# Reviewing a minibinder against a Synechococcales nucleotidyltransferase domain

This site asks one small helical protein to satisfy two kinds of chemistry. Much of it is loop, where hydrophobic side chains lie among exposed backbone groups that need water or a hydrogen-bonding partner, and beside these sit charged carboxylates. The target is a nucleotidyltransferase domain-containing protein from Synechococcales, possibly just one domain of it, and the binder has 90 residues. All structures and binding outcomes here come from computational prediction, not from measurement.

Target sequence: MPVRSLTQSVLRWPSPEQVLAEAQAWALEQRSRHPSLLQVGVFGSYGRGTAAVGSDLDLLLIDAAATGPQHLRLRQWPLEQLPLSCDALVLTPAEYHDLLASGSRMALELQRDLRWFGPTALRPPGDAPR

Starting binder: MSPEERARKRERFRELWRRWQALIEALQAGRDPERLIRQLAEVTIEMVRIAREVPADGKVSRRAGALIRFFRRAGALSIYEALLRVARGQ

The predicted pose of the binder on its target:
């Protein structure tokens, strides 16, 4: 391996595959510790498969116990353990279903991009009742 | 800090973020690694300073934190420790 190639392997933006594997592992760990966390999914560029250098990680957490404003919900989760800057949205199941039914820009984004990590009891966004 | 000053700092941060992305892409393409690593560290230092100045901005704060952790994960520990001092105002 050339010297420049070895230096580059030390300072590399993580591949989308590595990011998604780490996010899935994080999600499974959080679900094992917190029974109210029903599912975690990825959306945005990582959900679409278009992530590039500098892309943020967009996660959706479905937490049956979630209350209060988003900034307080986010502080309850160790998002700093993730390999990238993470923009997370934390919703109760009812809020998730209401969001999908709303026709908002976020609802359309989730319908296009959202992929769940691991087993889920939640309806996929494309299967949400209308 | 005034809303106008805050907006200018956010825009500067976005500019530096784009430069950071370009630098890491150039480094991965096998270009002048010594110079590019120095420039990458300098850009990151400035971004961490801005994050201290607009601490309520969640995206700026999260991105700055992720960059600090990037150098830690890469084993670039002297750069990482320098960034921590900047984040602390030292």
């Amino acid at each position: 391996m050339p010297v420049r190639s070895l230096t580059q392997s030390v300072l590399r933006w993580p591949s989308p595959e590595q990011v998604l594997a780490e996010a899935q592992a994080w999600a499974l760990e959080q679900r094992s510790r917190h029974p109210s966390l029903l599912q975690v999914g990825v959306f945005g560029s990582y959900g679409r498969g278009t992530a590039a250098v500098g892309s943020d990680l967009d996660l959706l957490l479905i937490d049956a116990a979630a209350t209060g404003p988003q900034h307080l919900r986010l502080r309850q989760w160790p998002l700093e353990q993730l390999p990238l800057s993470c923009d997370a949205l934390v919703l109760t199941p009812a809020e998730y279903h209401d969001l999908l039914a709303s026709g908002s820009r976020m609802a359309l984004e989730l319908q296009r991009d959202l992929r769940w990590f691991g087993p889920t009891a939640l309806r996929p966004p494309g299967d949400a009742p209308r | 800090m005034s809303p106008e000053e805050r907006a200018r700092k956010r825009e500067r941060f976005r500019e530096l973020w784009r430069r950071w992305q370009a630098l890491i892409e150039a480094l991965q393409a096998g270009r002048d690694p010594e110079r590019l690593i120095r420039q990458l560290a300098e850009v990151t230092i400035e971004m961490v300073r801005i994050a201290r100045e607009v601490p309520a901005d969640g995206k700026v704060s999260r991105r700055a934190g992720a960059l600090i952790r990037f150098f830690r994960r890469a084993g670039a520990l002297s750069i990482y420790e320098a960034l921590l001092r900047v984040a602390r105002g030292q």

At the start, binder helix 1 lies against the target's L11 to W13 and its V53–G54 loop, while helix 2 reaches the target's N-terminal segment. Helix 3 runs from the target's acidic D56 and D87, past L84 and S85, to V10 and L11. Each mutant is built from and compared with the template, meaning the best design so far.

## Helices 1 and 2 and the target's loops

The first mutant changes E to I at position 25, where the glutamate rests against the target's V53. The modelled interface improves, and I25 enters the template. Isoleucine meets the same valine, and probably suits it better because it brings no charge to a nonpolar contact.

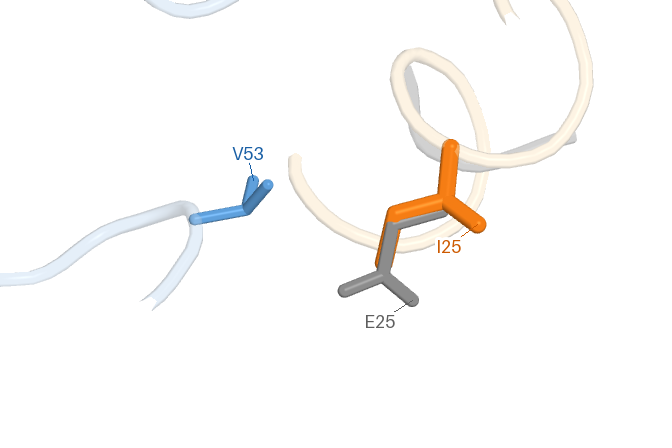
E25I beside the target's V53, with the old side chain in gray, the new one in orange and target residues in blue. The close-ups each come from a single predicted structure, whose polar contacts are dashed; the description keeps to bonds found in a majority of the models.

The next mutant combines E to D at position 34, L to A at position 40 and R to H at position 69. E34 has no lasting target contact, L40 grazes the target's L11, and R69 lies against the target's E80 and hydrogen-bonds to its backbone. The modelled interface is about as good as before, so the template stays.

The pose shifts, however. D34 brushes the target's R4, A40 makes no steady contact, and H69 meets the target's E80, L84 and S85 while bonding to the backbone of L82. Binder R72 takes over the bond to E80, and binder Q21 and I25 stop packing on V53. Gains and losses may simply cancel.

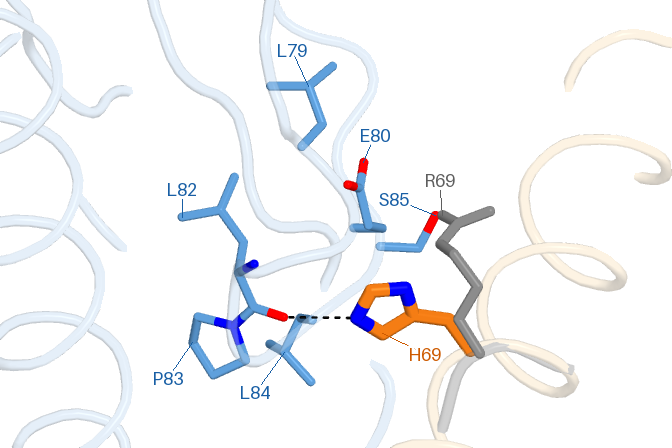
R69H near the target's E80 and L82 to S85, with the old binder laid onto the new pose.

At position 27, where leucine lies against the target's L11, the substitution is L to Y. This improves the modelled interface and is carried forward. Tyrosine keeps the L11 contact and adds a hydrogen bond to the backbone of the target's V10, while binder R63 gains contact with S85 and binder I37 leaves T7. Either the broader ring or the new bond could be responsible.

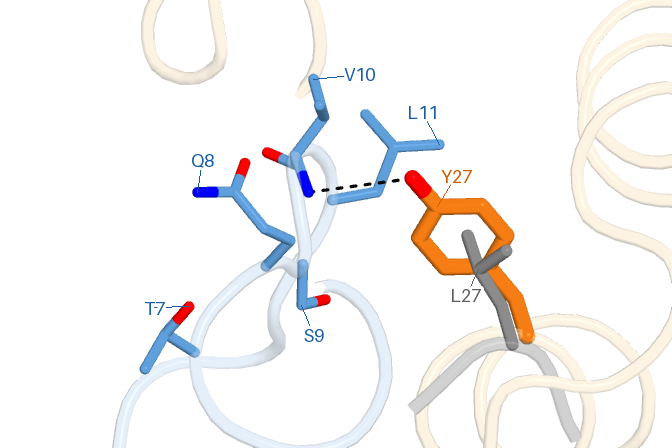
L27Y alongside the target's T7 to L11.

## The acidic patch and the surroundings of L11

Binder R63 forms a salt bridge with the target's D56 and touches S85. With R to N at position 63, the modelled interface deteriorates sharply, and the template keeps arginine. Asparagine hydrogen-bonds to S85, but the salt bridge is gone and binder A66 loses the target's L84. A short, neutral amide apparently cannot replace a long cation beside this aspartate.

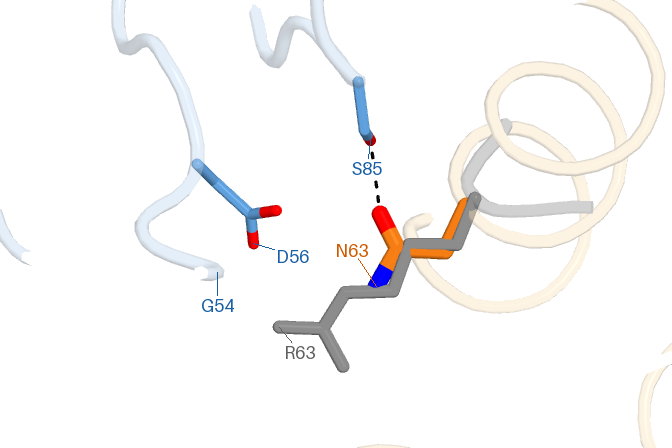
R63N with the target's G54, D56 and S85.

I to Y at position 37 replaces a residue that only skims the target's L11. Little changes in the modelled interface, and the substitution is not adopted here. The ring does settle against L11, but binder Y27 loses its bond to V10 and R63 its contact with S85, which may offset the gain.

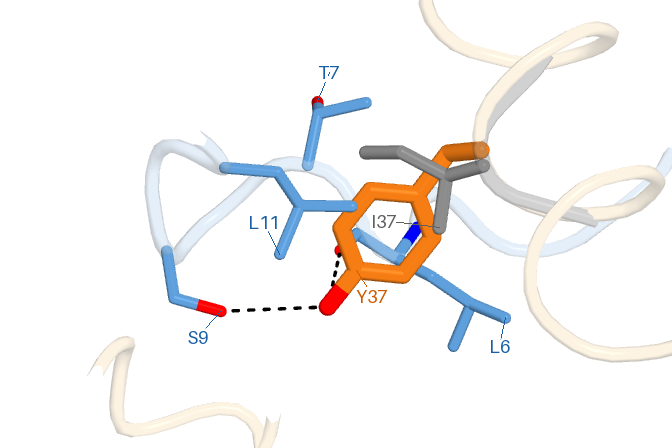
I37Y near the target's L6, T7, S9 and L11, with the old binder laid onto the new pose.

Binder A74 sits at the fringe of the target's V10 and L11, and the next mutant makes A to L at position 74. A large deterioration of the modelled interface follows, so alanine stays. Leucine packs against L11, and binder R63 loses S85, which hardly explains so great a drop. One possibility is that a branched, nonpolar group fits poorly so near the loop's polar backbone.

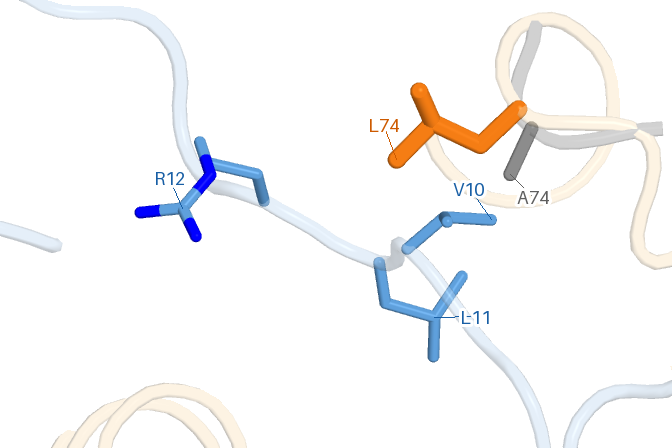
A74L facing the target's V10, L11 and R12.

Three substitutions then come together: I to M at position 24, I to Y at position 37 and A to Q at position 74. In the template, I24 rests on the target's L11, I37 grazes it, and A74 lightly touches V10 and L11. The modelled interface improves, and all three join the template.

M24 spans the target's L11, R12 and V53, and Y37 covers Q8 and L11. Q74 lies against L11 and hydrogen-bonds to the backbone of R12. Binder Y27 moves its bond from V10 to the L11 backbone, and the backbone of binder G75 bonds to the target's S9. No single substitution can take the credit, although Y37 alone made little difference. Position 74 evidently has room for a larger residue in this setting, perhaps because glutamine offers the loop a polar partner that leucine cannot.

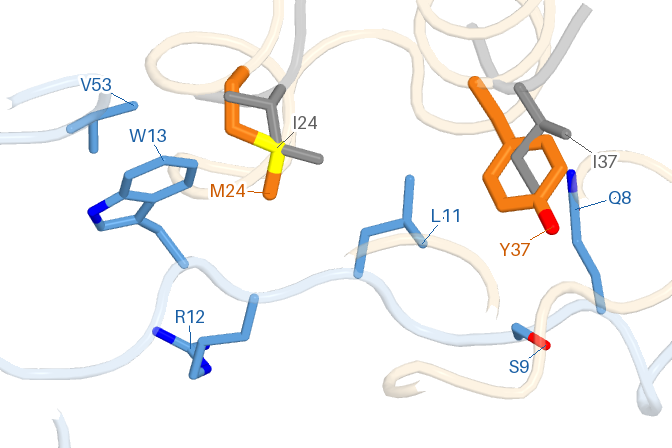
I24M and I37Y among the target's Q8, S9, L11, R12, W13 and V53.

## Helix 4 and the loop after helix 1

S to D at position 78 alters a helix 4 residue with no steady target contact. The modelled interface holds level, and serine is retained. Aspartate finds no partner either, and the loss of binder Y27's bond to L11 carries no evident cost.

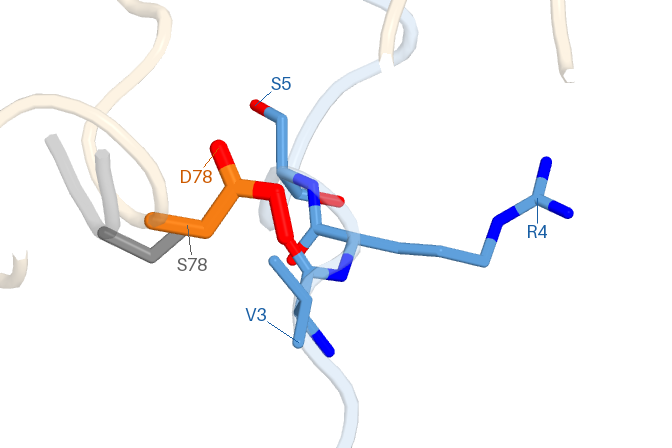
S78D with the target's V3, R4 and S5.

Binder R31, in the loop after helix 1, is also out of contact. Reversing its charge, R to E at position 31, leaves the modelled interface essentially unchanged and the template as it was. The glutamate is probably too far from the target to matter.

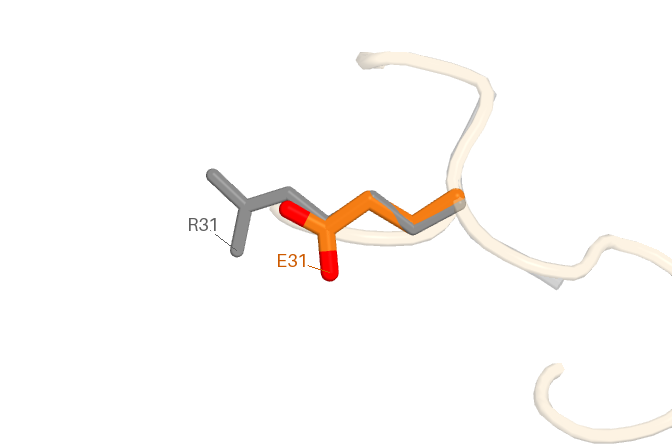
R31E, with no target residue close enough to be drawn.

The binder's own L84, in helix 4, has no regular contact with the target. After L to V at position 84, the modelled interface is much the same, and leucine stays. Valine likewise makes no contact, consistent with a position outside the site.

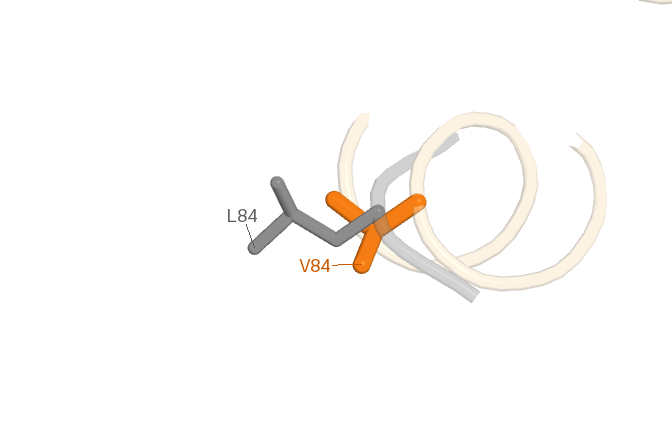
Binder L84V, with no target residue near enough to show.

## The aromatic residues of helix 1

W to F at position 20 shrinks a ring that lies against the target's W13. This has no clear effect on the modelled interface, and the template keeps tryptophan. Phenylalanine still meets W13, binder L67 joins it there, and binder M24 loses R12. The smaller ring seems to provide enough cover.

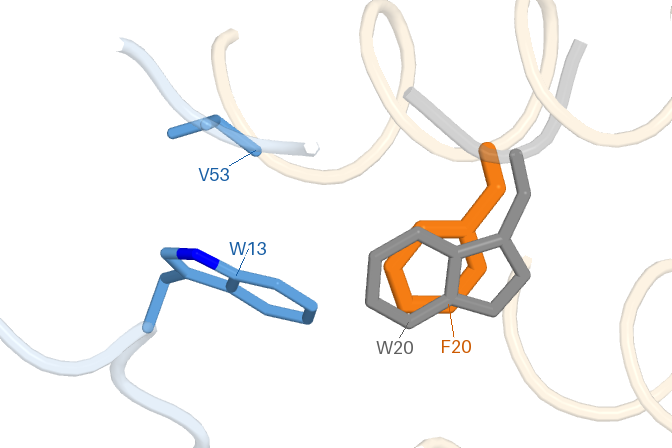
W20F beside the target's W13 and V53.

Binder Y27 packs against the target's L11 and bonds to its backbone, and Y to F at position 27 removes its hydroxyl. The modelled interface neither improves nor deteriorates appreciably, so tyrosine remains. Phenylalanine contacts the target's Q8 and L11 without the hydrogen bond, and binder G75 loses its bond to S9. This suggests that the earlier gain over leucine came mainly from the ring.

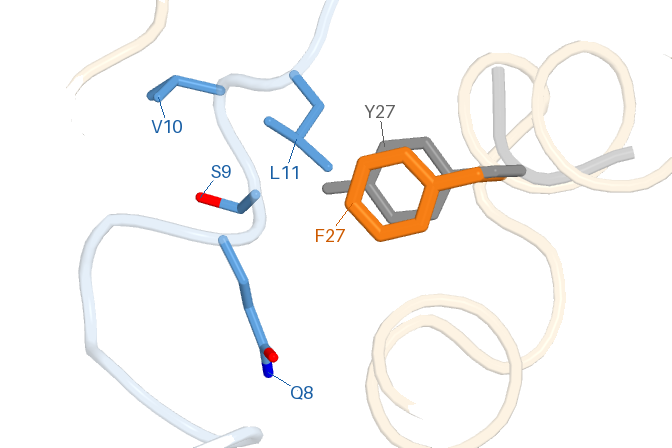
Y27F alongside the target's Q8 to L11.

## The faces toward S85, V53 and L11

A to E at position 66 replaces a methyl group nestled against the target's L84 and S85. The modelled interface deteriorates severely, and the mutant is dropped. Glutamate keeps both contacts and even bonds to the S85 backbone, but its neighbours suffer. Binder K59 loses its salt bridge to D56, and binder R62 and R69 lose their bonds to the backbones of C86 and E80. Added bulk, negative charge near an acidic surface, or both probably unsettle helix 3.

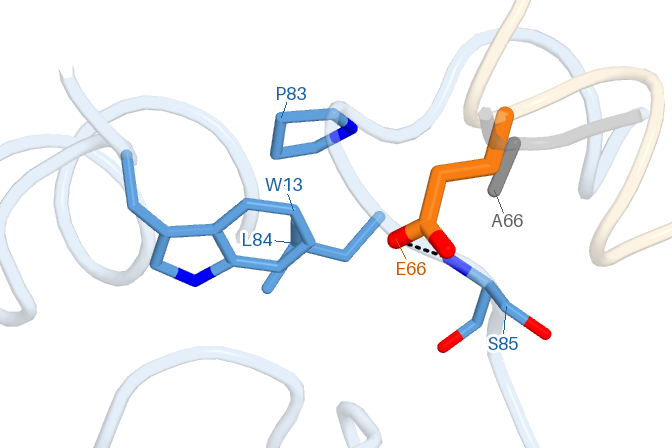
A66E with the target's W13, P83, L84 and S85.

Another mutant carries I to T at position 25, Q to H at position 28 and L to F at position 40. I25 rests on the target's V53, Q28 bonds to the backbone of W13, and L40 skims L11. Here the modelled interface deteriorates greatly, and none of the three is kept.

T25 only just reaches V53. H28 preserves the backbone bond and lies against the target's R12 and W13, and F40 meets L11. Meanwhile binder M24 loses L11 and R12, and G75 loses S9. Thinner cover of V53 and crowding around M24 are plausible causes, but the substitutions cannot be judged separately.

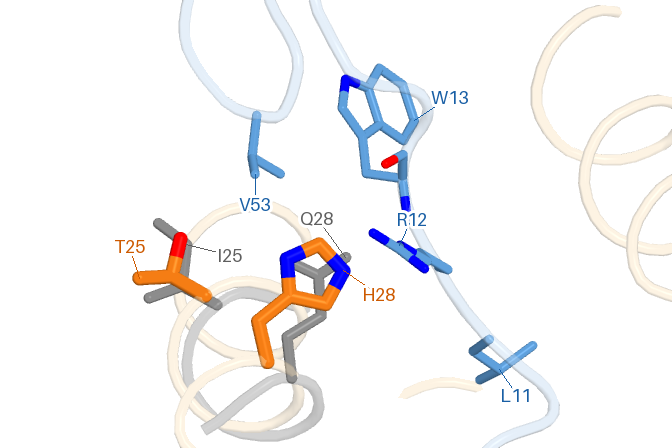
Q28H and I25T near the target's L11, R12, W13 and V53.

Y to T at position 37 removes the ring covering the target's Q8 and L11. The result is a comparable modelled interface, and the template keeps tyrosine. Threonine merely brushes the target's L6 and L11, so the ring appears to contribute little, in line with its neutral showing when introduced alone.

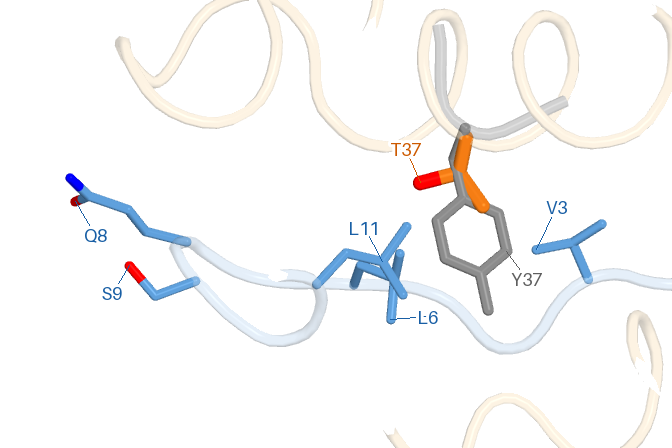
Y37T near the target's L6, Q8, S9 and L11.

## The loop before helix 3

Binder D57 has no stable target contact. D to T at position 57 makes no real difference to the modelled interface, and aspartate is kept. Threonine also finds no partner, and binder G75's bond to S9 disappears without apparent penalty.

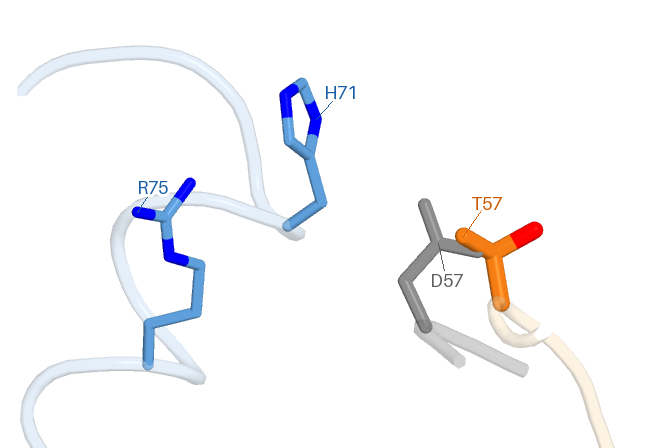
D57T with the target's H71 and R75.

D to E at position 57 lengthens the same unpaired side chain while keeping its charge. The modelled interface stays about level, as does the template's sequence, which retains aspartate. Glutamate reaches the target's R75 to form a salt bridge, and binder G75 again loses S9. An ion pair at the rim, presumably exposed to water, may be worth little.

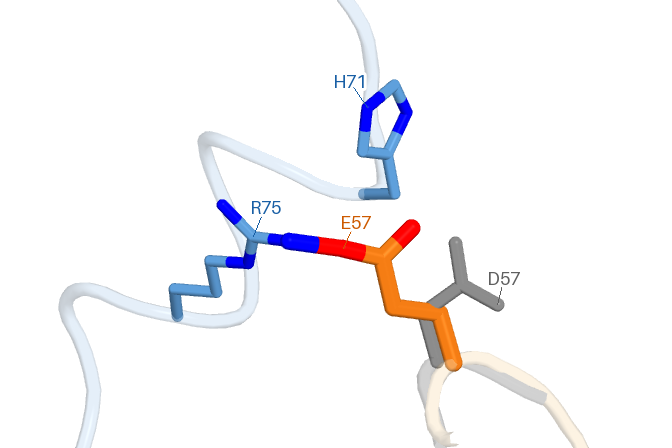
D57E with the target's H71 and R75.

## What the target wants

The best design overall is the mutant that introduced M24, Y37 and Q74 on top of I25 and Y27. Its modelled interface is a large improvement on the start and is predicted with confidence.

Final binder: MSPEERARKRERFRELWRRWQALMIAYQAGRDPERLYRQLAEVTIEMVRIAREVPADGKVSRRAGALIRFFRRQGALSIYEALLRVARGQ

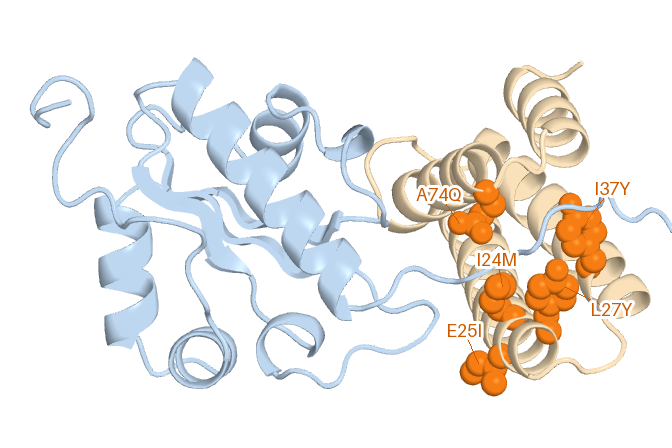
The whole final complex, with the target in pale blue, the binder in pale orange and side chains that differ from the start as orange spheres.

Along helix 1, the predictions favor a hydrophobic residue at binder position 25 against the target's V53 and an aromatic ring at 27 against L11, with the hydroxyl optional. Either tryptophan or phenylalanine serves at 20 against W13. Methionine at 24 and glutamine at 74 are favored as part of a set, adding nonpolar cover and a bond to the loop backbone. Binder W17, Q21, Q28, F70 and F71 also line these loops, but none was varied alone.

Along helix 3, the predictions favor arginine at 63 facing the target's D56, and a small, uncharged residue at 66 against L84 and S85. Binder K59, R62 and R73 pair with the target's acidic residues too, though they remain untested.

The substitutions to avoid are asparagine at 63, glutamate at 66, leucine at 74, and the combination of T25, H28 and F40. Binder positions 31, 37, 57, 78 and 84 tolerate the changes tried. An extra contact is not enough to improve the modelled interface, especially when it comes at the cost of helix 3's salt bridges to the target's D56.